Engineer: The surface this binder covers is mostly helix, with a loop alongside, on a DUF1311 domain-containing protein. The binder is an 82-residue minibinder.

The target sequence is: MRAYILTIALALSTSSSFAVSTCDSMPTKNQRMDCWSNLIGDYQREAEEYAFAVQESKKVPANVKHAVEEKHQAISNDANARCRKDELGYPENTCYIQQIQMFKDFTYKQTSKFGVPDKRLN

The starting binder is: SAEEHFKELERMKEEQAAKLTPKEREEFLKEFDEMLKEARESVKAAEGNPKLQRILFFIYRIKAKQLVPKAMIQRRFDAEDQ

Modelled complex:
């Protein structure tokens, strides 16, 4: 009797978050540069859109609007305080994106009870 | 106010421009100034409509913020090649 050990490891696939980090696997320098520029630009736009939705809401209290705006303005300082820096002194791209996502998480926690649409994944 | 919003956009331009080499700065300023010219014309065309002007400033703040990381990423890749 032959022992046949066929380990079928059904490892569930990684999340789409690895697709976000694939900019560095692009074949040309210009493609990698454009990928990172577009990706960071998209996260910047999403943060602006969430902040705008909060400020335009008639249901969000003024003190909550102020807290969201303060957190929004703090993203750059938070990245500088928390992120590893590259050779030019800029926060690493993935960490900077993470600070933007933390702003979105904060905004959700502060404003969802007032009916502001959840914009964390857009 | 409209002028306060344009002062904010100009401050963003100056802050980023100060971080760039002269060659990078020239290209960045050209792109940013073209965007600012469009913003001033669009906001002026929306004179008397403060709701539309608020939406236009929201749009142009997004465009401005997208130009800033573009310039920083370009500089990082240029440095990597050297």
């Amino acid at each position: 009797m032959r022992a046949y050990i066929l380990t079928i490891a059904l490892a569930l696939s990684t999340s789409s978050s690895f697709a976000v980090s694939t900019c560095d696997s692009m074949p040309t320098k210009n493609q990698r540069m454009d990928c990172w520029s577009n990706l960071i630009g998209d996260y910047q736009r999403e943060a602006e859109e969430y902040a705008f939705a909060v400020q335009e809401s008639k249901k969000v209290p003024a003190n909550v609007k102020h807290a969201v705006e303060e957190k929004h303005q703090a993203i750059s300082n938070d990245a500088n305080a928390r992120c590893r820096k590259d050779e030019l002194g800029y926060p690493e791209n993935t960490c900077y994106i993470q600070q933007i996502q933390m702003f979105k998480d904060f905004t959700y926690k502060q404003t969802s009870k007032f009916g502001v649409p959840d914009k964390r994944l857009n | 106010s409209a002028e306060e919003h344009f002062k904010e956009l100009e401050r963003m331009k100056e802050e980023q421009a100060a971080k760039l080499t002269p060659k990078e700065r020239e290209e960045f300023l050209k792109e940013f100034d073209e965007m600012l010219k469009e913003a001033r014309e669009s906001v002026k065309a929306a004179e008397g409509n403060p709701k539309l002007q608020r939406i236009l400033f929201f749009i142009y703040r997004i465009k401005a913020k997208q130009l800033v990381p573009k310039a920083m990423i370009q500089r990082r890749f240029d440095a990597e090649d050297q």

How do they meet?

Analyst: The binder's third helix runs from the target's acidic E56 and E48, past I40, to M33, W36 and K29, and also meets the target loop around D86 and Y90. Every structure and outcome here is a computed prediction, untested by experiment. Each round is compared with the baseline, the best design so far.

Engineer: Does binding rise after F58W?

Analyst: No, it is predicted to fall. The binder's F58, on helix 3, rests against the target's E48, E49 and F52. Tryptophan may be too bulky there, but the variant has no reliable pose to confirm that.

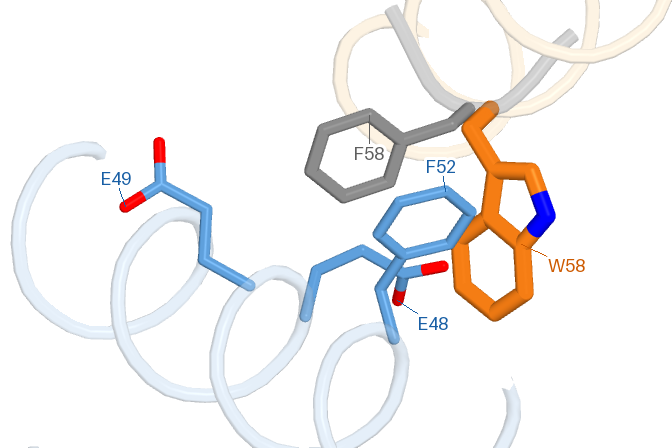
F58W beside target E48, E49 and F52, with the old side chain gray, the new one orange and the target residues blue. Dashes in these pictures mark polar contacts in a single prediction; some don't hold up in repeat predictions, and the text doesn't count them.

Engineer: If F58H, R75W and R76I were the only differences from the baseline, would binding remain the same?

Analyst: No, predicted binding drops sharply, and the pose is uncertain. In the baseline, binder R75 lies against target L88 and hydrogen-bonds to Y90. Binder R76 forms a salt bridge with target D86 and hydrogen-bonds to N93 and the P91 backbone. Isoleucine cannot supply those polar links, though any of the edits could contribute.

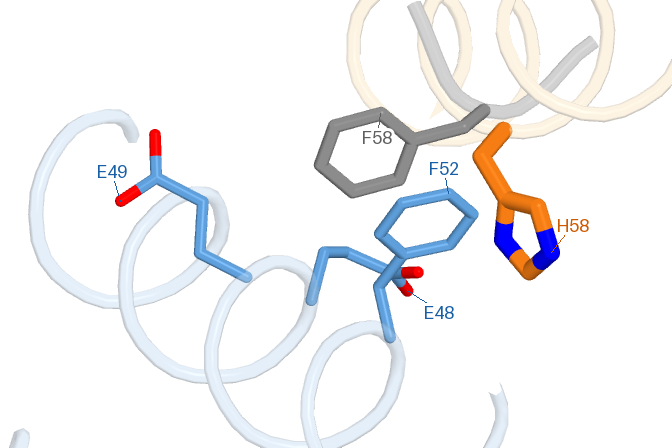
F58H, laid onto the earlier design's pose, near target E48, E49 and F52.

Engineer: Does F58A with D81W represent an improvement?

Analyst: No, a large predicted regression, with no dependable pose. Alanine removes the ring next to target F52, while tryptophan removes the charge that pairs with target K29. Their effects cannot be separated.

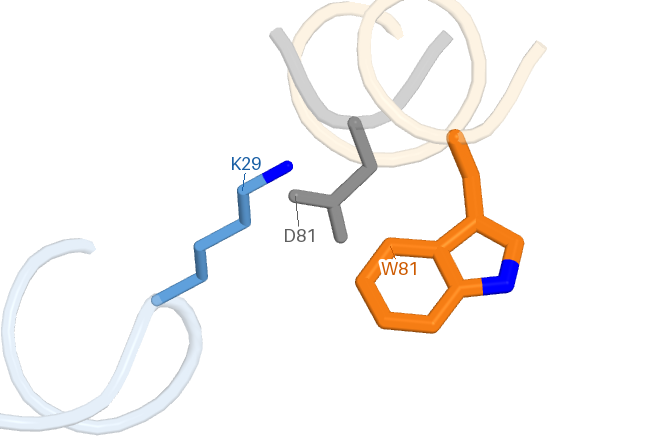
D81W beside target K29.

Engineer: Good or bad for binding: R76Y?

Analyst: Very bad, by prediction. The variant cannot be placed with confidence, but this edit stands alone, so binder position 76 matters. Tyrosine probably fails to replace a flexible, positive side chain reaching target D86, P91 and N93.

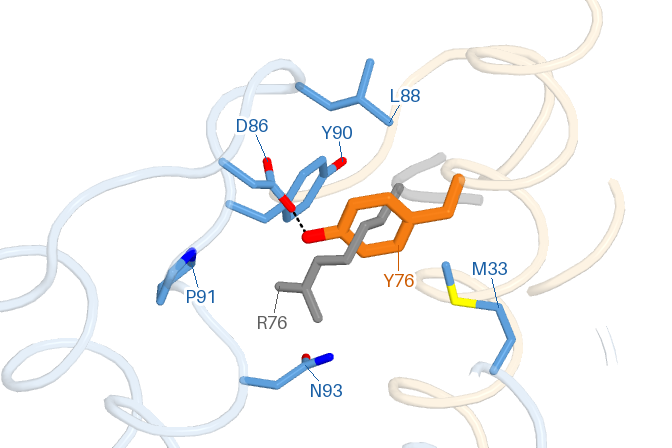
R76Y among target M33, D86, L88, Y90, P91 and N93.

Engineer: Suppose someone swaps in R54V and R76D. Is that an upgrade?

Analyst: No, a steep computed downgrade, with the pose unresolved. Valine cannot keep the salt bridge from binder R54, on helix 3, to target E56. Aspartate would put a negative charge near target D86, so repulsion may add to the loss.

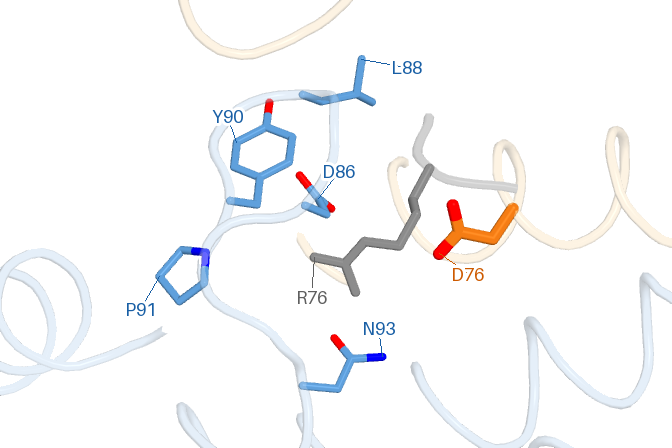
R76D, laid onto the earlier design's pose, near target D86, P91 and N93.

Engineer: Would you expect R54Y, R61Q and R76K to destabilise the complex?

Analyst: Yes, it is predicted to be greatly destabilised, and no clear pose emerges. Binder R54 and R61 pair with target E56 and E48, and both replacements are neutral. Lysine keeps the charge at 76, so the lost charges are plausible culprits, though nothing isolates them.

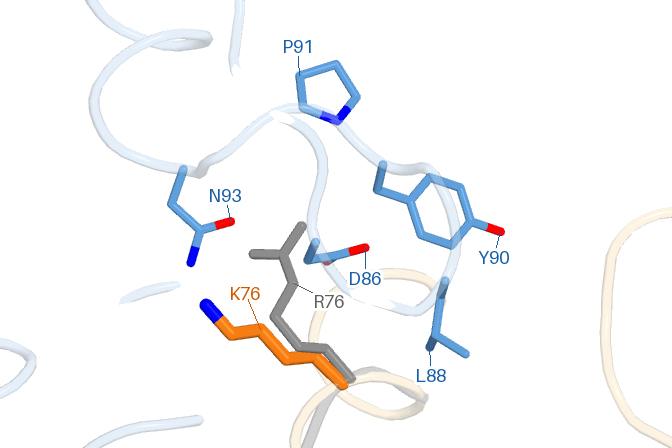
R76K near target D86, L88, Y90, P91 and N93.

Engineer: Does binding rise after F77D?

Analyst: No, predicted binding falls a long way, and the starting design remains the baseline. Binder F77 nestles among target K29, R32, M33 and W36. The variant's pose is uncertain, but a short, charged aspartate is presumably poor cover for methionine, tryptophan and the hydrocarbon stems of the basic residues.

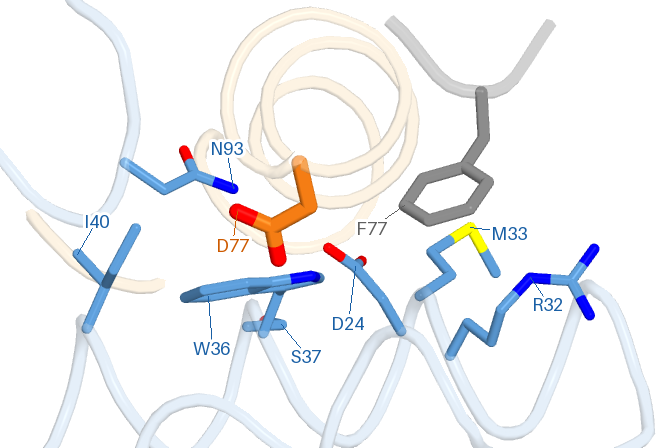
F77D, laid onto the earlier design's pose, with target residues including R32, M33 and W36.

Engineer: If D78N were the only difference, would binding remain the same?

Analyst: No, it is predicted to increase greatly, and D78N joins the baseline. Binder D78, near the end of helix 3, has a salt bridge to target K29, which asparagine only grazes. Binder R75 also loses its hydrogen bond to target Y90. These contacts do not explain the gain.

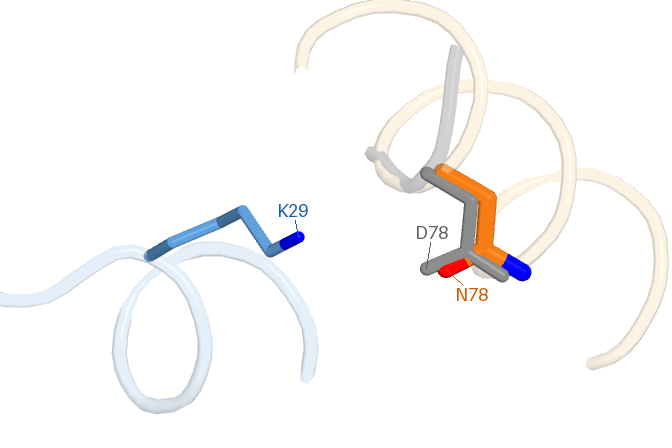
D78N beside target K29.

Engineer: Does the I62K, K65L and M72Y variant improve binding?

Analyst: No, it is a large modelled regression. Along helix 3, K62 adds a salt bridge to target E49, and Y72 reaches target I40 as well as Y90. However, L65 gives up the salt bridge to target E48, and binder Q66 loses its hydrogen bond to the target's G41 backbone. Those losses may outweigh the additions.

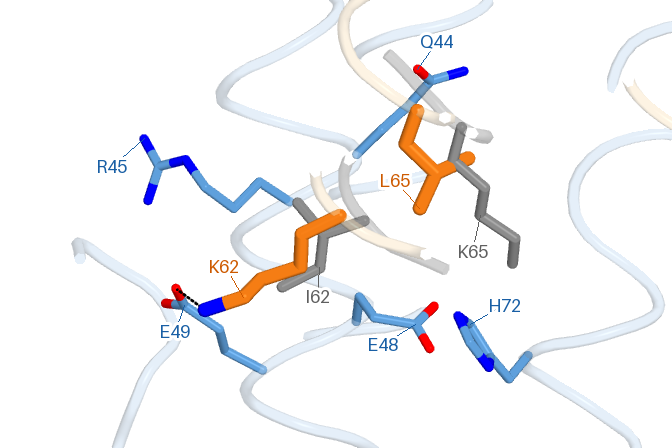
K65L and I62K with target Q44, R45, E48, E49 and H72.

Engineer: Good or bad for binding: Q16Y, I62V and Q66M?

Analyst: Very bad in the prediction, with no trustworthy pose. Binder Q16, on helix 1, only skims target Y90. Valine shortens a side chain lying against target R45 and E48, and methionine cannot donate glutamine's hydrogen bond to target G41. Which change matters most is unclear.

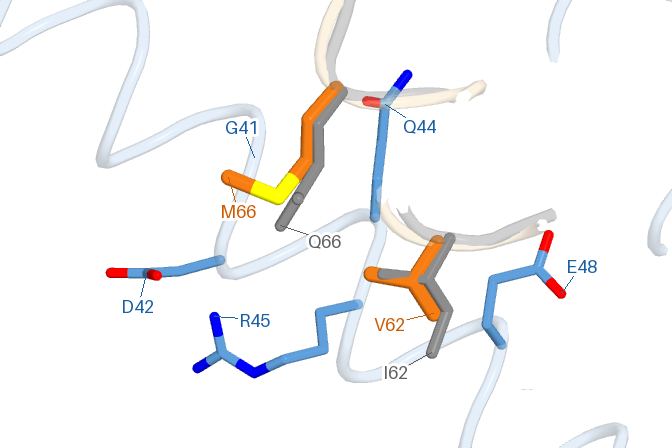
Q66M and I62V with target G41, D42, Q44, R45 and E48.

Engineer: Suppose someone swaps in K19Q. Is that an upgrade?

Analyst: No, a major predicted downgrade. Binder K19, on helix 1, hardly meets target Y90, whereas Q19 makes a backbone hydrogen bond with it. Binder R75 regains its own bond to Y90, but R76 loses its bond to the target's P91 backbone. That shifted hold on the loop may be the cost.

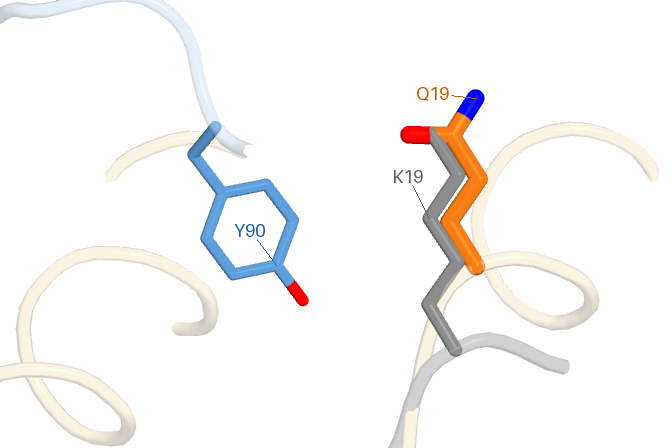
K19Q beside target Y90.

Engineer: Would you expect Q74R and R76K to destabilise the complex?

Analyst: No, it is predicted to be much more stable, and both edits join D78N in the baseline. Binder R74 leans on target M33, as glutamine does. Binder K76 keeps the links to target D86, P91 and N93 and now lies against Y90, while binder I73 loses touch with target S37. Lysine may fit the loop better, but the credit belongs to the pair. R76K also appears in a losing round, so a failed combination need not condemn each edit.

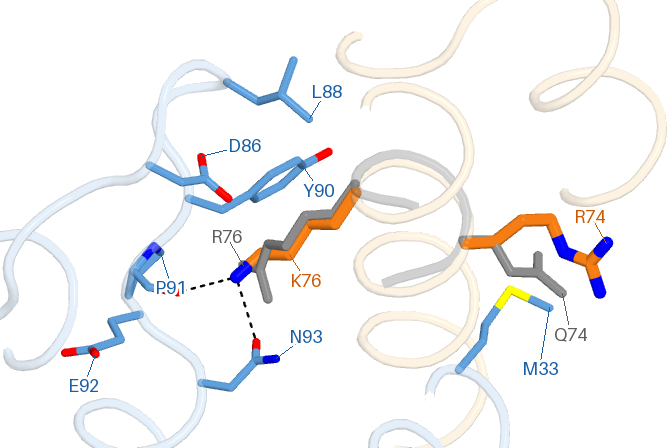
R76K and Q74R with target residues including M33, D86, Y90, P91 and N93.

Engineer: Does binding rise after R54Y, I55R and K76R?

Analyst: No, computed binding falls steeply, without a settled pose. Tyrosine removes the charge facing target E56, arginine replaces an isoleucine at the edge of target F52, and binder position 76 reverts. Every variant lacking R54 loses, which suggests its salt bridge is useful, though each carries other edits.

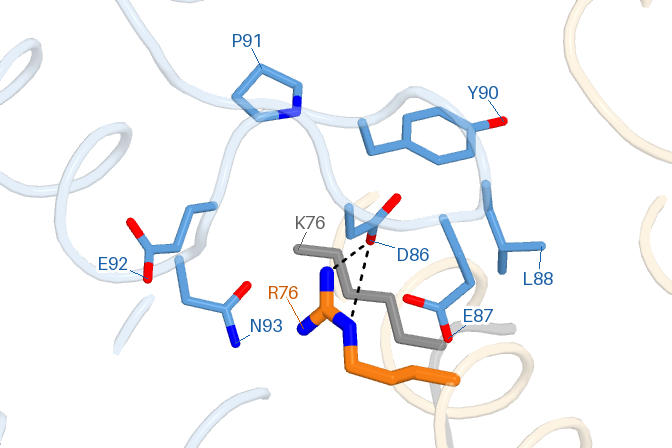
K76R with target residues including D86, Y90, P91 and N93.

Engineer: If K70H and N78S were the only differences, would binding remain the same?

Analyst: No, it is predicted to decrease greatly. On helix 3, H70 settles against target S37, which lysine scarcely reaches, while S78 has no lasting target contact. Binder K19 and K65 also slip away from target Y90 and Q44, respectively. Those indirect losses may matter more than the local gain.

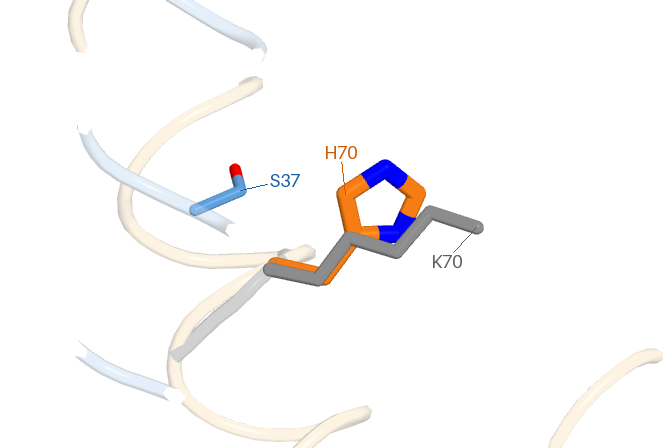
K70H beside target S37.

Engineer: Does the Q53L, F58A and P69I variant represent an improvement?

Analyst: Yes, a predicted improvement, and all three helix 3 edits enter the baseline. I69 keeps proline's contact with target I40 and adds Q44, and removing a proline may also favor the helix. A58 retains only target F52, while position 53 makes no steady contact before or after. Binder I55 and R61 gain packing against target F52 and E48, although I73 leaves target I40 and F77 loses a backbone hydrogen bond to target K29. No edit is isolated, and F58A loses when paired with D81W, so alanine cannot simply be called better.

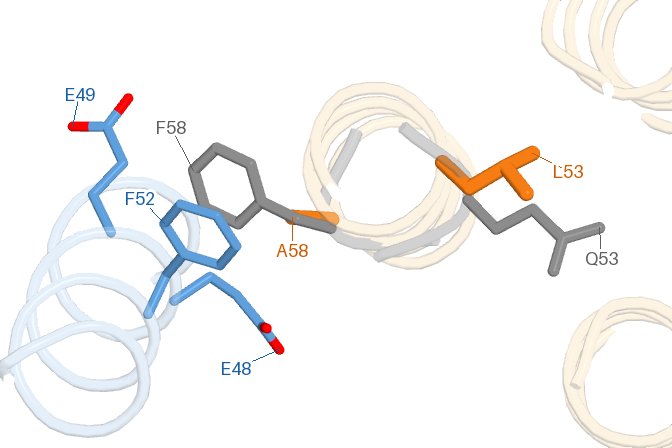
F58A and Q53L with target E48, E49 and F52.

Engineer: Good or bad for binding: Q16V?

Analyst: Neither, as predicted binding is about the same, so the baseline keeps glutamine. Binder Q16 now hydrogen-bonds to target Y90, and valine makes no persistent contact. That bond seems to contribute little.

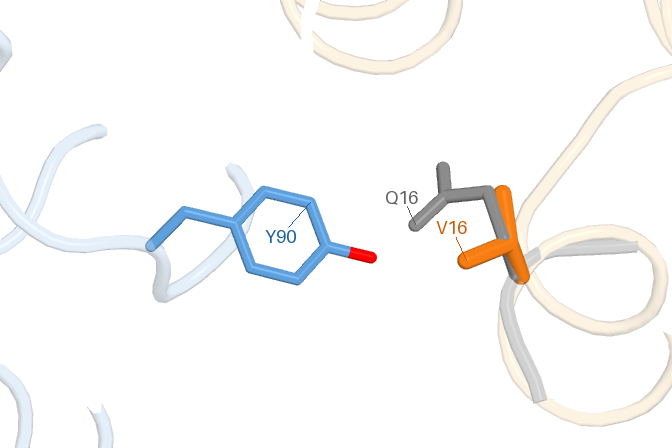
Q16V beside target Y90.

Engineer: Suppose someone swaps in Q66T and F77E. Is that an upgrade?

Analyst: No, a predicted downgrade. The shorter T66 loses the hydrogen bond to target G41. E77 gains a salt bridge to target R32 but leaves W36, and binder D81 stops packing against target K29. The new charge pair apparently cannot make up for the combined losses.

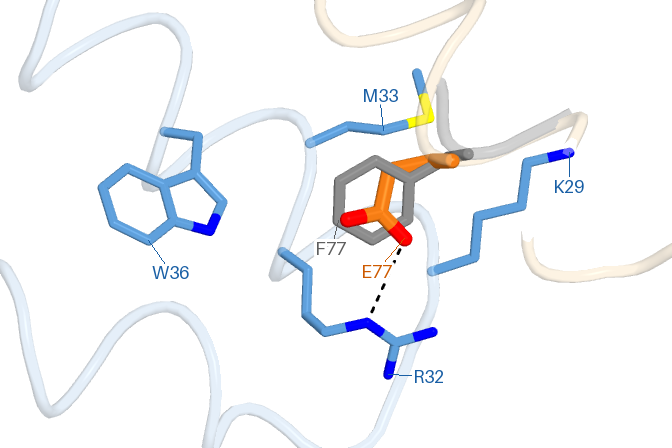
F77E among target K29, R32, M33 and W36.

Engineer: Which design comes out best overall?

Analyst: The one carrying Q53L, F58A, P69I, Q74R, R76K and D78N. It is predicted to bind far better than the start, with a confidently modelled interface.

Its sequence is: SAEEHFKELERMKEEQAAKLTPKEREEFLKEFDEMLKEARESVKAAEGNPKLLRILFAIYRIKAKQLVIKAMIRRKFNAEDQ

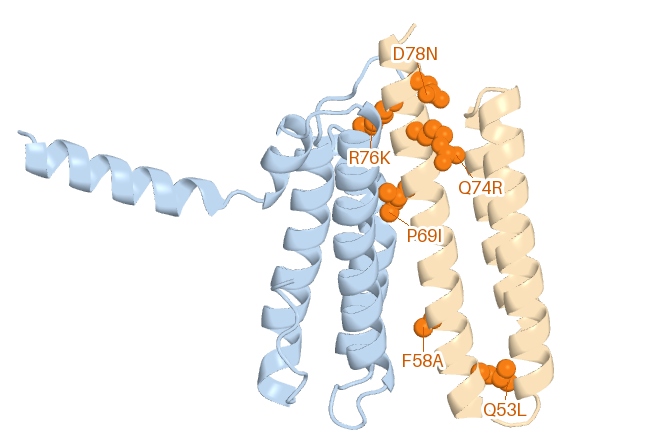
The whole final complex, with the target pale blue, the binder pale orange and the side chains that differ from the start as orange spheres.

Engineer: What does this target want from a binder?

Analyst: The predictions favor a long helix whose chemistry follows the surface beneath it. At the acidic end, that means positive side chains at binder positions 54, 61 and 65, facing target E56 and E48. In the middle, they favor glutamine at 66 to reach the target's G41 backbone, with nonpolar residues at 62, 69 and 73. Support for these comes from contacts and combined edits, so it is tentative.

Single edits speak more clearly at the other end. Binder position 76 favors a flexible, positive side chain for target D86, P91 and N93, with lysine in the best design. Position 77 favors phenylalanine against target M33 and W36. Position 78 favors neutral asparagine over aspartate, despite the lost salt bridge.

The predictions argue against acids at binder position 77, tyrosine at 76, tryptophan at 58 and glutamine in place of K19. They also warn against judging an edit by one new contact, because several variants gain a salt bridge or hydrogen bond and still fare worse.